The surface this antibody Fv covers belongs to a carrier domain-containing protein from Chloroflexota. It spans the start of the N-terminal helix, one face of the C-terminal helix and a neighbouring loop. All structures and outcomes here are computed, with each effect taken from a model's assessment of the predicted interface.

Target: MDYRESLRNYIQNDLLANQAGVNIGYDDDLLLSGLLNSLSVMRLVSHIQEYYRIEVPVEDVIIENFATVQALADYLKQRGI

Starting design: VH: DVQLKQSGPGLVQPSQSLSITCTVSGFSLTPNNIHWVRQSPGKGLEWLGVIRNKGETYYNAAFISRLTISKDNSKSQVFFKMNSLQANDTGIYYCGRSGSGDEMEYWGQGTSVTVSS VL: DIQMTQTTSSLSASLGDRVTISCRASQDIRFSLNWYQQKPDGTVKLLIYYTDDLHSGVPSRFSGSGSGTDYSLTISNLEQEDIATYFCQQDRYFPPTFGGGTKLEIK

Predicted complex (target, then binder):
Amino acid sequence: MDYRESLRNYIQNDLLANQAGVNIGYDDDLLLSGLLNSLSVMRLVSHIQEYYRIEVPVEDVIIENFATVQALADYLKQRGI
Amino acid sequence: DVQLKQSGPGLVQPSQSLSITCTVSGFSLTPNNIHWVRQSPGKGLEWLGVIRNKGETYYNAAFISRLTISKDNSKSQVFFKMNSLQANDTGIYYCGRSGSGDEMEYWGQGTSVTVSS
Amino acid sequence: DIQMTQTTSSLSASLGDRVTISCRASQDIRFSLNWYQQKPDGTVKLLIYYTDDLHSGVPSRFSGSGSGTDYSLTISNLEQEDIATYFCQQDRYFPPTFGGGTKLEIK
């Protein structure tokens, strides 16, 4: 499944809805840039678990997997869903 | 009914410029990117460049000095111009559409270009 | 630039066969691998993107797999219309690059 556009839309239009002019690409840094904070990341994890019907272990909630839309899509594809 | 229709000359003399127009239908240029690729006997398929939805252009470094991509959203047209053609520029030139990714979802019919020796 | 290698340049198979076409990248491309079909008349279509996602309207007998540097396209139940040249492409690193192609013929 191609998760990239679905994840981009959720992050941009839901988590970042209050930030005017934000238009994220698949490779834009979400974490070190400060676009997402700890609460937003927790909401993103909850969204992924509900929408894709999977468990995201706490040890997988790391920068390598969550730093960009592309990294997160790669993580989900590695999980085989 | 997504379509990309290409027009332009098929025979070009050395050192002349190649111009191809890619006319799109069945979608808006605004949310989409238009890529250009060529296929030649010597180098196979080569990605040449892209014009993105907001008008930004990115070019393969090998072509950047002689390639210009532009568009007219109101006419649903993307324009490809490459200067200083030589014999090894002979090949088939394609335009293609992508969304937010870089995969070319739909391709034009191709423009066969021969540069006489 | 990332080099994409399709070791098999030409392949012959019978109708109904299952064929697998391989593609190798010179470095890890993290699933950013696409497959295109070029018919003898020059028509090009996207088959598979992002390793294993089927493009709209592509028959389910086409499938993709792989990770890291090694990727494959599989065609099950080969049909006459599958006579074509198949190209892989990476789009993880700029510029996007293509494999040399694998020409599939029906014997």
């Amino acid at each position: 499944m191609d998760y990239r556009e679905s994840l981009r839309n959720y992050i941009q239009n839901d988590l970042l809805a209050n930030q005017a002019g934000v238009n994220i690409g698949y490779d834009d840094d979400l974490l070190l840039s400060g676009l997402l904070n700890s609460l937003s990341v927790m909401r993103l994890v909850s969204h992924i678990q509900e929408y894709y019907r999977i468990e995201v272990p706490v040890e997988d909630v790391i920068i390598e997997n969550f730093a960009t839309v592309q990294a997160l899509a790669d993580y989900l594809k590695q999980r085989g869903i | 009914d997504v379509q990309l229709k290409q027009s332009g000359p098929g025979l070009v003399q050395p050192s002349q410029s190649l111009s191809i127009t890619c006319t799109v239908s069945g979608f808006s240029l605004t949310p989409n990117n238009i890529h250009w690729v060529r296929q030649s006997p010597g180098k196979g398929l080569e990605w040449l460049g892209v014009i993105r939805n907001k008008g930004e252009t990115y070019y393969n470094a090998a072509f950047i000095s002689r390639l210009t991509i532009s568009k007219d959203n109101s006419k649903s047209q993307v324009f490809f111009k490459m200067n200083s053609l030589q014999a090894n520029d002979t090949g088939i030139y394609y335009c293609g559409r992508s969304g937010s990714g870089d995969e070319m979802e739909y391709w034009g019919q191709g423009t066969s270009v021969t540069v006489s020796s | 630039d990332i080099q994409m290698t399709q070791t098999t340049s030409s392949l012959s198979a019978s109708l109904g066969d299952r064929v697998t076409i391989s593609c190798r990248a010179s470095q890890d491309i993290r699933f950013s691998l696409n497959w295109y079909q070029q018919k003898p008349d020059g028509t090009v279509k996207l088959l598979i993107y992002y390793t294993d996602d089927l493009h709209s309207g592509v028959p389910s007998r086409f499938s993709g797999s792989g990770s890291g540097t090694d990727y494959s396209l599989t065609i099950s139940n080969l049909e006459q219309e599958d006579i074509a040249t198949y190209f892989c492409q990476q789009d993880r690193y700029f510029p996007p690059t293509f494999g040399g192609g694998t020409k599939l013929e029906i014997k």

HC and LC mark the antibody's heavy and light chains, each numbered sequentially. Residues without either label belong to the target.

HC Ser100→Leu/LC Phe31→Arg/LC Tyr50→Gln/LC Arg92→Tyr is predicted to weaken binding greatly relative to the starting design, which remains the running best. The variant has no reliable pose. Originally, LC Phe31 lies against Asp74, Lys77 and Gln78, LC Tyr50 bridges both helices, LC Arg92 pairs with Asp74, and HC Ser100 touches Tyr26. Removing both rings and a salt bridge probably strips away too much support.

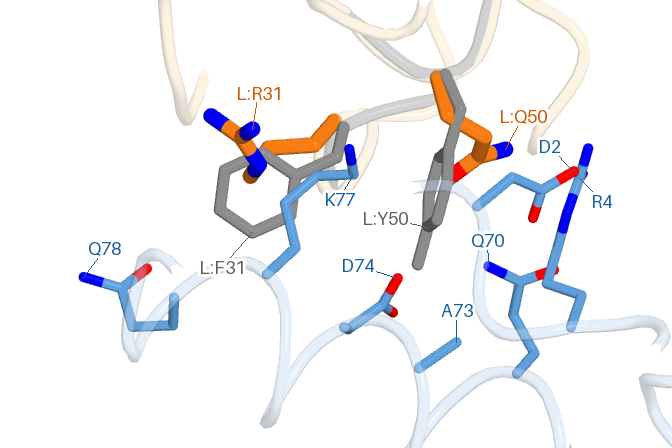
LC Tyr50→Gln and LC Phe31→Arg overlaid on the earlier pose near Arg4, Asp74 and Lys77, with old side chains gray, new ones orange and target residues blue. In every panel, a dashed line is a polar contact in that particular model; the discussion ignores those that don't recur across predictions.

With HC Thr57→Ile/HC Ser100→Gly/LC Phe31→Trp/LC Asp53→Tyr, the running best is predicted to be outperformed, and all these substitutions carry forward. LC Trp31 offers a broader ring to the same helix residues. In CDR-L2, LC Tyr53 gives up a salt bridge to Lys77 and backbone hydrogen bonds to Met1 and Asp2, but rests on Asp2 without the former charge repulsion. HC Gly100 only grazes Tyr26, HC Ile57 makes no lasting contact, and HC Lys54 gains a hydrogen bond to the Asn23 backbone.

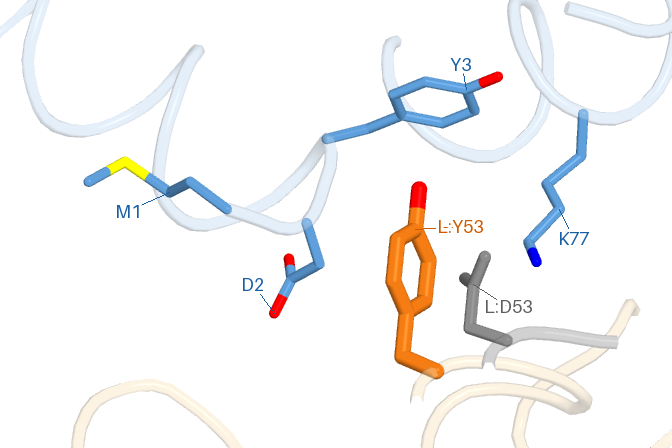
LC Asp53→Tyr beside Met1, Asp2 and Lys77.

The modelled grip of the LC Arg30→Lys/LC Trp31→Phe/LC Thr51→Ser/LC His55→Tyr variant loosens sharply, and no dependable pose emerges. In the running best, LC Arg30 pairs with Asp74 beside LC Trp31, while the other altered positions hardly reach the target. Disturbing both CDR-L1 contacts may matter, though the contacts poorly explain so large a drop from conservative changes.

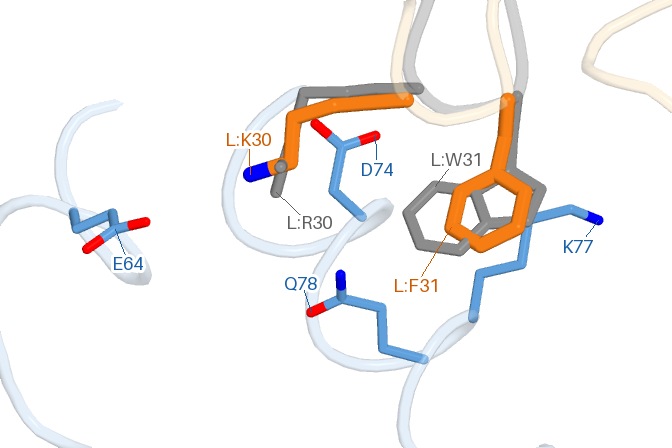
LC Trp31→Phe and LC Arg30→Lys near Asp74, Lys77 and Gln78.

LC Trp31→Tyr/LC Thr51→Asp/LC Tyr53→Asp weakens predicted binding. LC Tyr31 keeps Lys77 and Gln78 but misses Asp74, and LC Tyr50 loses a hydrogen bond to Gln70. LC Asp53 regains its salt bridge and backbone bonds, along with the repulsion from Asp2. LC Asp51, like the threonine before it, only brushes Lys77.

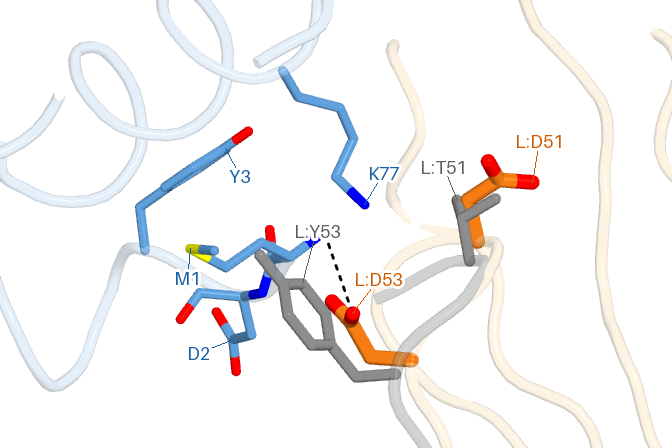
LC Tyr53→Asp and LC Thr51→Asp near Asp2 and Lys77.

Against HC Asn53→Arg/LC Tyr50→His/LC Thr51→Pro/LC Tyr53→Asn, the running best is expected to be much the better binder. The model cannot place this variant reliably. Histidine probably lacks the reach of LC Tyr50, which hydrogen-bonds to Gln70, Asp74 and the helix backbone. Proline may also distort CDR-L2, and the ring covering Asp2 from LC position 53 is gone.

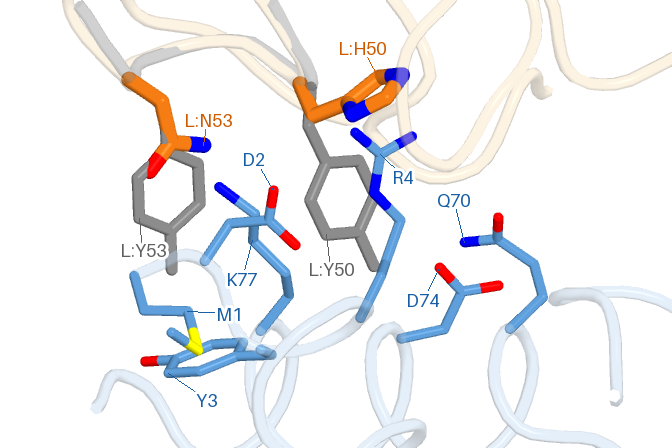
LC Tyr50→His and LC Tyr53→Asn overlaid on the earlier pose near Asp2, Arg4, Asp74 and Lys77.

The predicted grip of the LC Ser32→His/LC Tyr49→Trp/LC Arg92→His variant is far looser, with no settled pose. Larger rings may crowd the places where LC Ser32 skims Gln70 and the framework residue LC Tyr49 meets Asp2. Histidine, short and mostly neutral, is also a poor stand-in for LC Arg92 opposite Asp74.

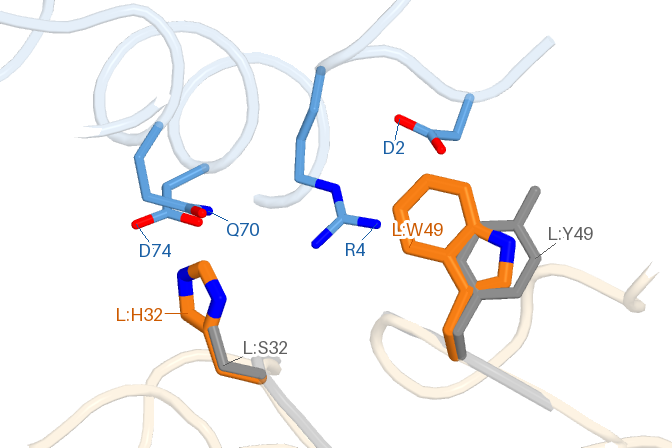
LC Tyr49→Trp and LC Ser32→His overlaid on the earlier pose near Asp2, Arg4 and Gln70.

LC Tyr53→Ala/LC Arg92→Gln is predicted to weaken binding severely, again leaving the pose uncertain. Alanine removes the ring lying on Asp2, and glutamine removes the CDR-L3 charge paired with Asp74. Either loss, or both, could be responsible.

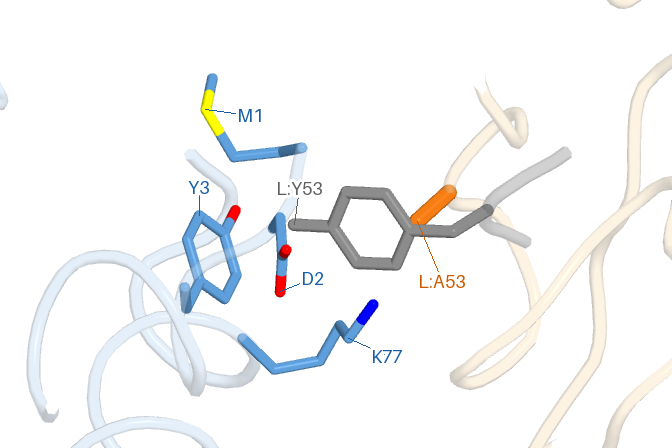
LC Tyr53→Ala beside Met1, Asp2 and Lys77.

If HC Gly100→Ser/LC Trp31→Phe/LC Tyr53→Asp is applied, the running best is expected to remain the better binder. These reversions restore the starting contacts with Tyr26, Met1 and Lys77, and the like-charge pairing with Asp2. Because HC Ile57 stays, the earlier gain seems to depend on something among the reverted positions.

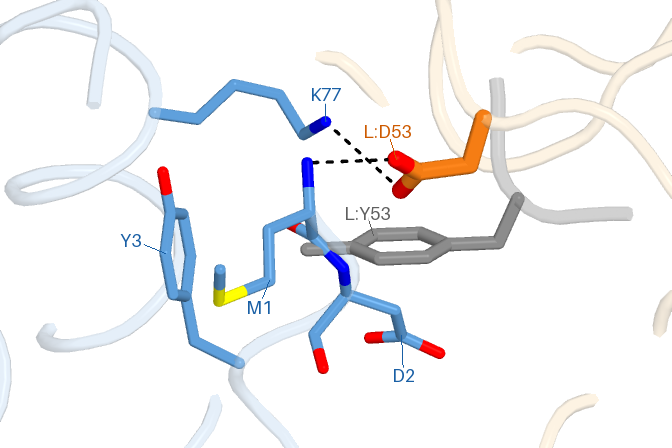
LC Tyr53→Asp beside Met1, Asp2 and Lys77.

The computed grip of the HC Asn53→Asp/HC Glu103→Asp/LC Ser32→Asn/LC Tyr53→Ile variant loosens greatly, and its placement is unresolved. Shortening HC Glu103 in CDR-H3 may put Arg4 beyond salt-bridge range, while branched isoleucine cannot copy the flat face LC Tyr53 presents to Asp2. The other altered residues had only glancing contacts.

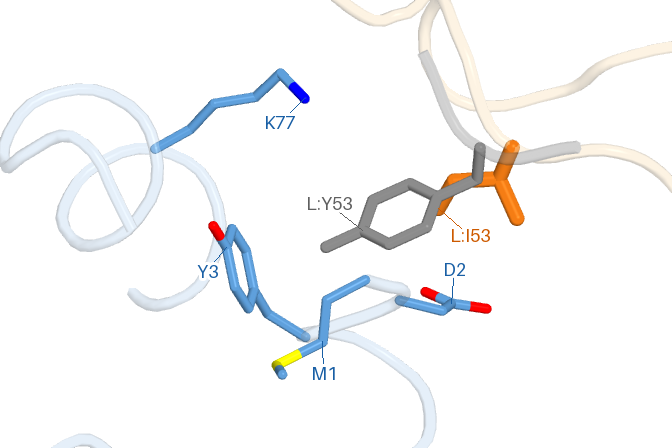
LC Tyr53→Ile beside Met1, Asp2 and Lys77.

HC Pro31→Ile/HC Gly99→Asp strengthens predicted binding and becomes the running best. Neither old residue had a stable contact. Now HC Asp99 forms a salt bridge with Arg8, despite nearby Glu5, and the backbone of HC Ile31 in CDR-H1 hydrogen-bonds to Asn23, perhaps helped by the removal of proline's constraint. HC Gly100 gains a backbone-to-backbone bond with Tyr26, and LC Tyr49 a hydrogen bond to Asp2. HC Glu103 escapes the repulsion from Asp2, although HC Lys54 stops resting on Asn23 and HC Asp102 now lies near the like-charged Asp27.

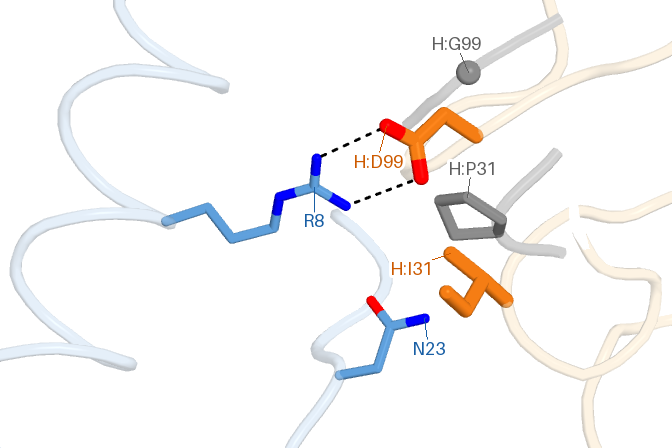
HC Gly99→Asp and HC Pro31→Ile with Arg8 and Asn23.

With HC Glu56→Ile/LC Arg30→Lys/LC Tyr93→Ser/LC Pro96→Leu, the running best is outperformed in the prediction, and the set is kept. LC Arg30 by now only grazes Asp74, as does the lysine replacing it. The other positions make no lasting contact before or after, so the contacts do not explain the gain.

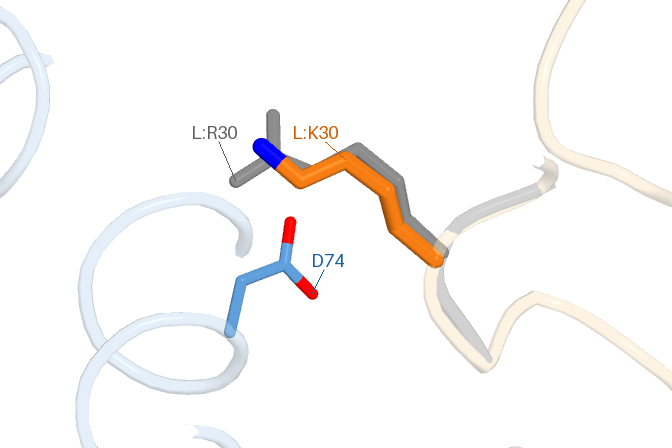
LC Arg30→Lys near Asp74.

The grip of the HC Thr30→Pro/HC Gly100→Asn/LC Trp31→Glu/LC Tyr50→Ser variant is predicted to loosen drastically, with no trustworthy pose. Serine cannot span the helices as LC Tyr50 does, and glutamate replaces the LC Trp31 ring with a negative charge near Asp74. The HC substitutions may also disturb the backbone beside Asn23 and Tyr26.

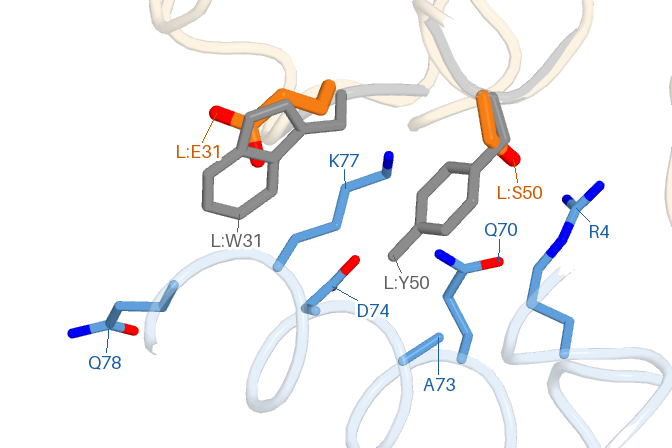
LC Tyr50→Ser and LC Trp31→Glu overlaid on the earlier pose near Arg4, Asp74, Lys77 and Gln78.

HC Asn53→Ile/LC Tyr49→Phe/LC Asp52→Leu greatly weakens predicted binding and yields no clear pose. Leucine cannot maintain the salt bridge from LC Asp52 to Lys77, a plausible cause. Phenylalanine keeps a ring for Asp2 but lacks the hydroxyl, and HC Asn53 was only marginally touching Asn23.

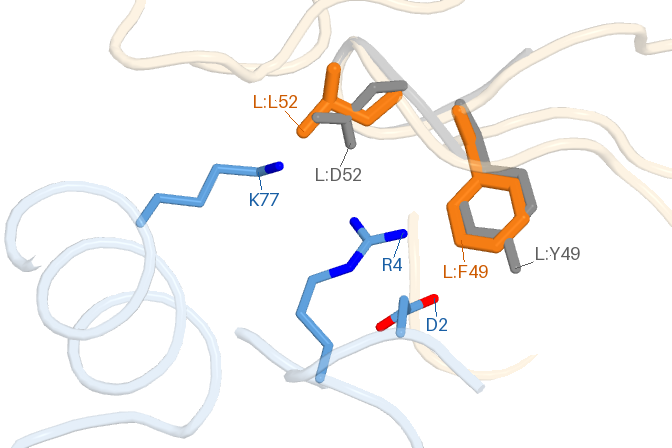
LC Tyr49→Phe and LC Asp52→Leu overlaid on the earlier pose near Asp2, Arg4 and Lys77.

Against HC Ile31→Asn/HC Gly100→Tyr/LC Trp31→Phe/LC Tyr53→Phe, the running best is predicted to stay the better binder. HC Tyr100 keeps the backbone bond to Tyr26 and adds packing against Tyr26 and Arg8, but HC Asp99 loses its salt bridge to Arg8, possibly displaced by the ring. HC Asn31 loses the hydrogen bond to Asn23, and LC Phe31 misses Asp74. LC Phe53 still covers Asp2.

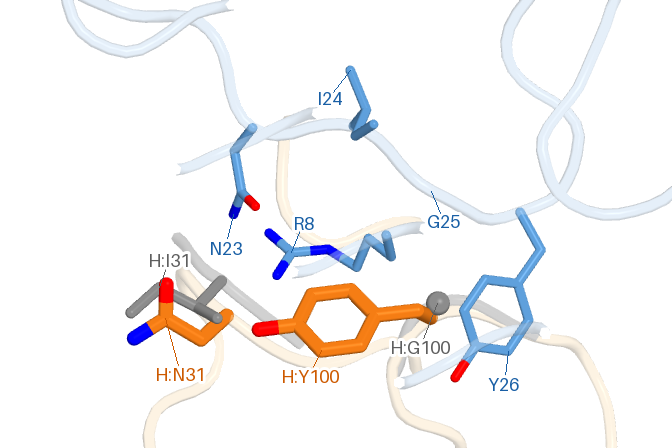
HC Gly100→Tyr and HC Ile31→Asn near Arg8, Asn23 and Tyr26.

The modelled grip of the LC Trp31→Thr/LC Tyr49→Lys variant loosens greatly. Threonine reaches only Lys77, leaving Asp74 and Gln78 without the tryptophan's cover. Lysine might seem a good partner for Asp2, but it merely brushes that residue and the like-charged Arg4. Broad rings appear to suit these spots better.

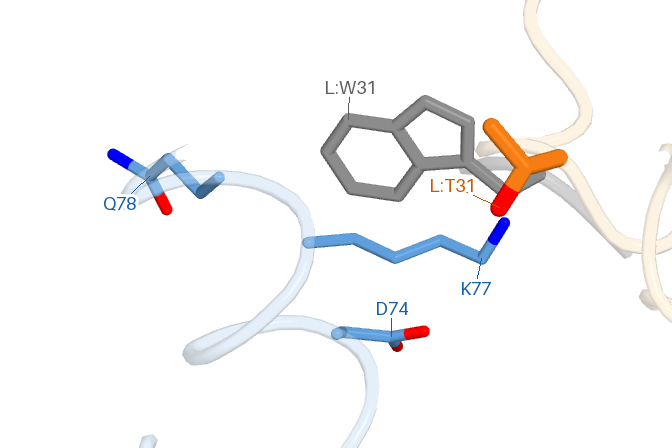
LC Trp31→Thr beside Asp74, Lys77 and Gln78.

HC Asp102→Arg/HC Met104→Ile/LC His55→Phe is predicted to strengthen binding and becomes the running best. The charge reversal in CDR-H3 turns repulsion from Asp27 into a salt bridge, and HC Arg52 in CDR-H2 gains another with Asp28. Matching this acidic loop is the likeliest explanation, though HC Ile104 and LC Phe55, with no steady contact, could help indirectly.

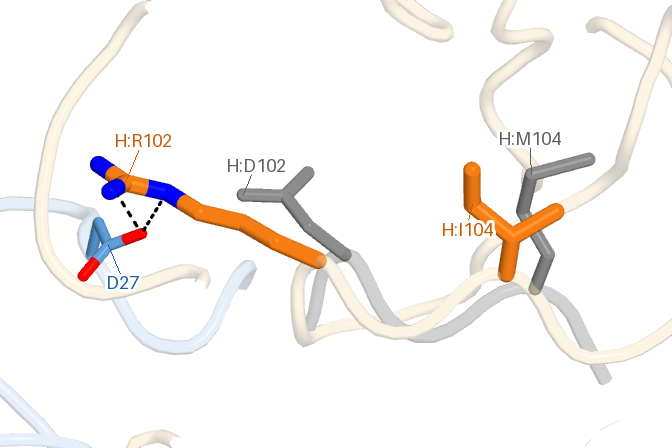
HC Asp102→Arg and HC Met104→Ile with Asp27.

If HC Lys54→Asn/HC Gly100→Phe/LC Trp31→Gln/LC Tyr50→Trp goes ahead, the running best is expected to remain the better binder. HC Phe100 lies against Arg8, Gly25 and Tyr26, and the HC Asp99 salt bridge disappears, as it did with tyrosine here. LC Trp50 extends to Asp2 and Tyr3 but loses hydrogen bonds to the Ala73 and Asp74 backbone. LC Gln31 touches only Lys77, and HC Asn54 loses the lysine's light contact with the loop. LC Tyr53 gains a bond to the Met1 backbone, while HC Ile31 lets go of Asn23 and LC Tyr49 shifts from Asp2 to Arg4.

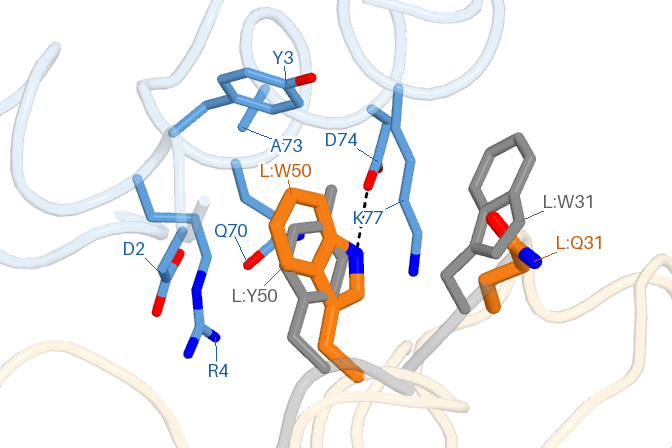
LC Tyr50→Trp and LC Trp31→Gln near Asp2, Arg4, Asp74 and Lys77.

The best design overall is the one completed by HC Asp102→Arg/HC Met104→Ile/LC His55→Phe. It has a confidently modelled interface and is predicted to bind far better than the starting design.

Final design: VH: DVQLKQSGPGLVQPSQSLSITCTVSGFSLTINNIHWVRQSPGKGLEWLGVIRNKGIIYYNAAFISRLTISKDNSKSQVFFKMNSLQANDTGIYYCGRSDGGREIEYWGQGTSVTVSS VL: DIQMTQTTSSLSASLGDRVTISCRASQDIKWSLNWYQQKPDGTVKLLIYYTDYLFSGVPSRFSGSGSGTDYSLTISNLEQEDIATYFCQQDRSFPLTFGGGTKLEIK

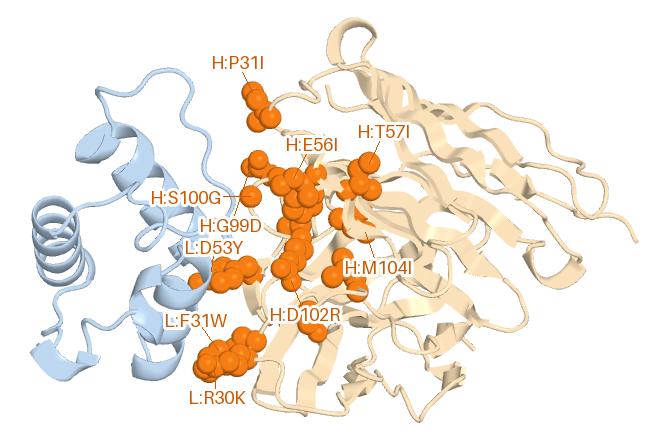
The whole final complex, with the target pale blue, the binder pale orange and side chains that differ from the start as orange spheres.

Since substitutions always come in groups, the preferences at single positions are inferences. The predictions favor aromatic cover from the LC: Trp31 across the target's Asp74, Lys77 and Gln78, LC Tyr50 between the helices, and LC Tyr49 and LC Tyr53 over Asp2. Around these they favor opposite charges, pairing LC Asp52 with Lys77, LC Arg92 with Asp74, HC Glu103 with Arg4, HC Asp99 with Arg8, HC Arg102 with Asp27 and HC Arg52 with Asp28. Backbone hydrogen bonds from HC Ile31 to Asn23 and HC Gly100 to Tyr26 complete the hold on the loop.

The predictions disfavor shrinking or replacing the LC rings, neutralizing the charged partners, placing aspartate opposite Asp2 or Asp27, and putting a bulky ring at HC position 100, where extra packing comes with the loss of the Arg8 salt bridge.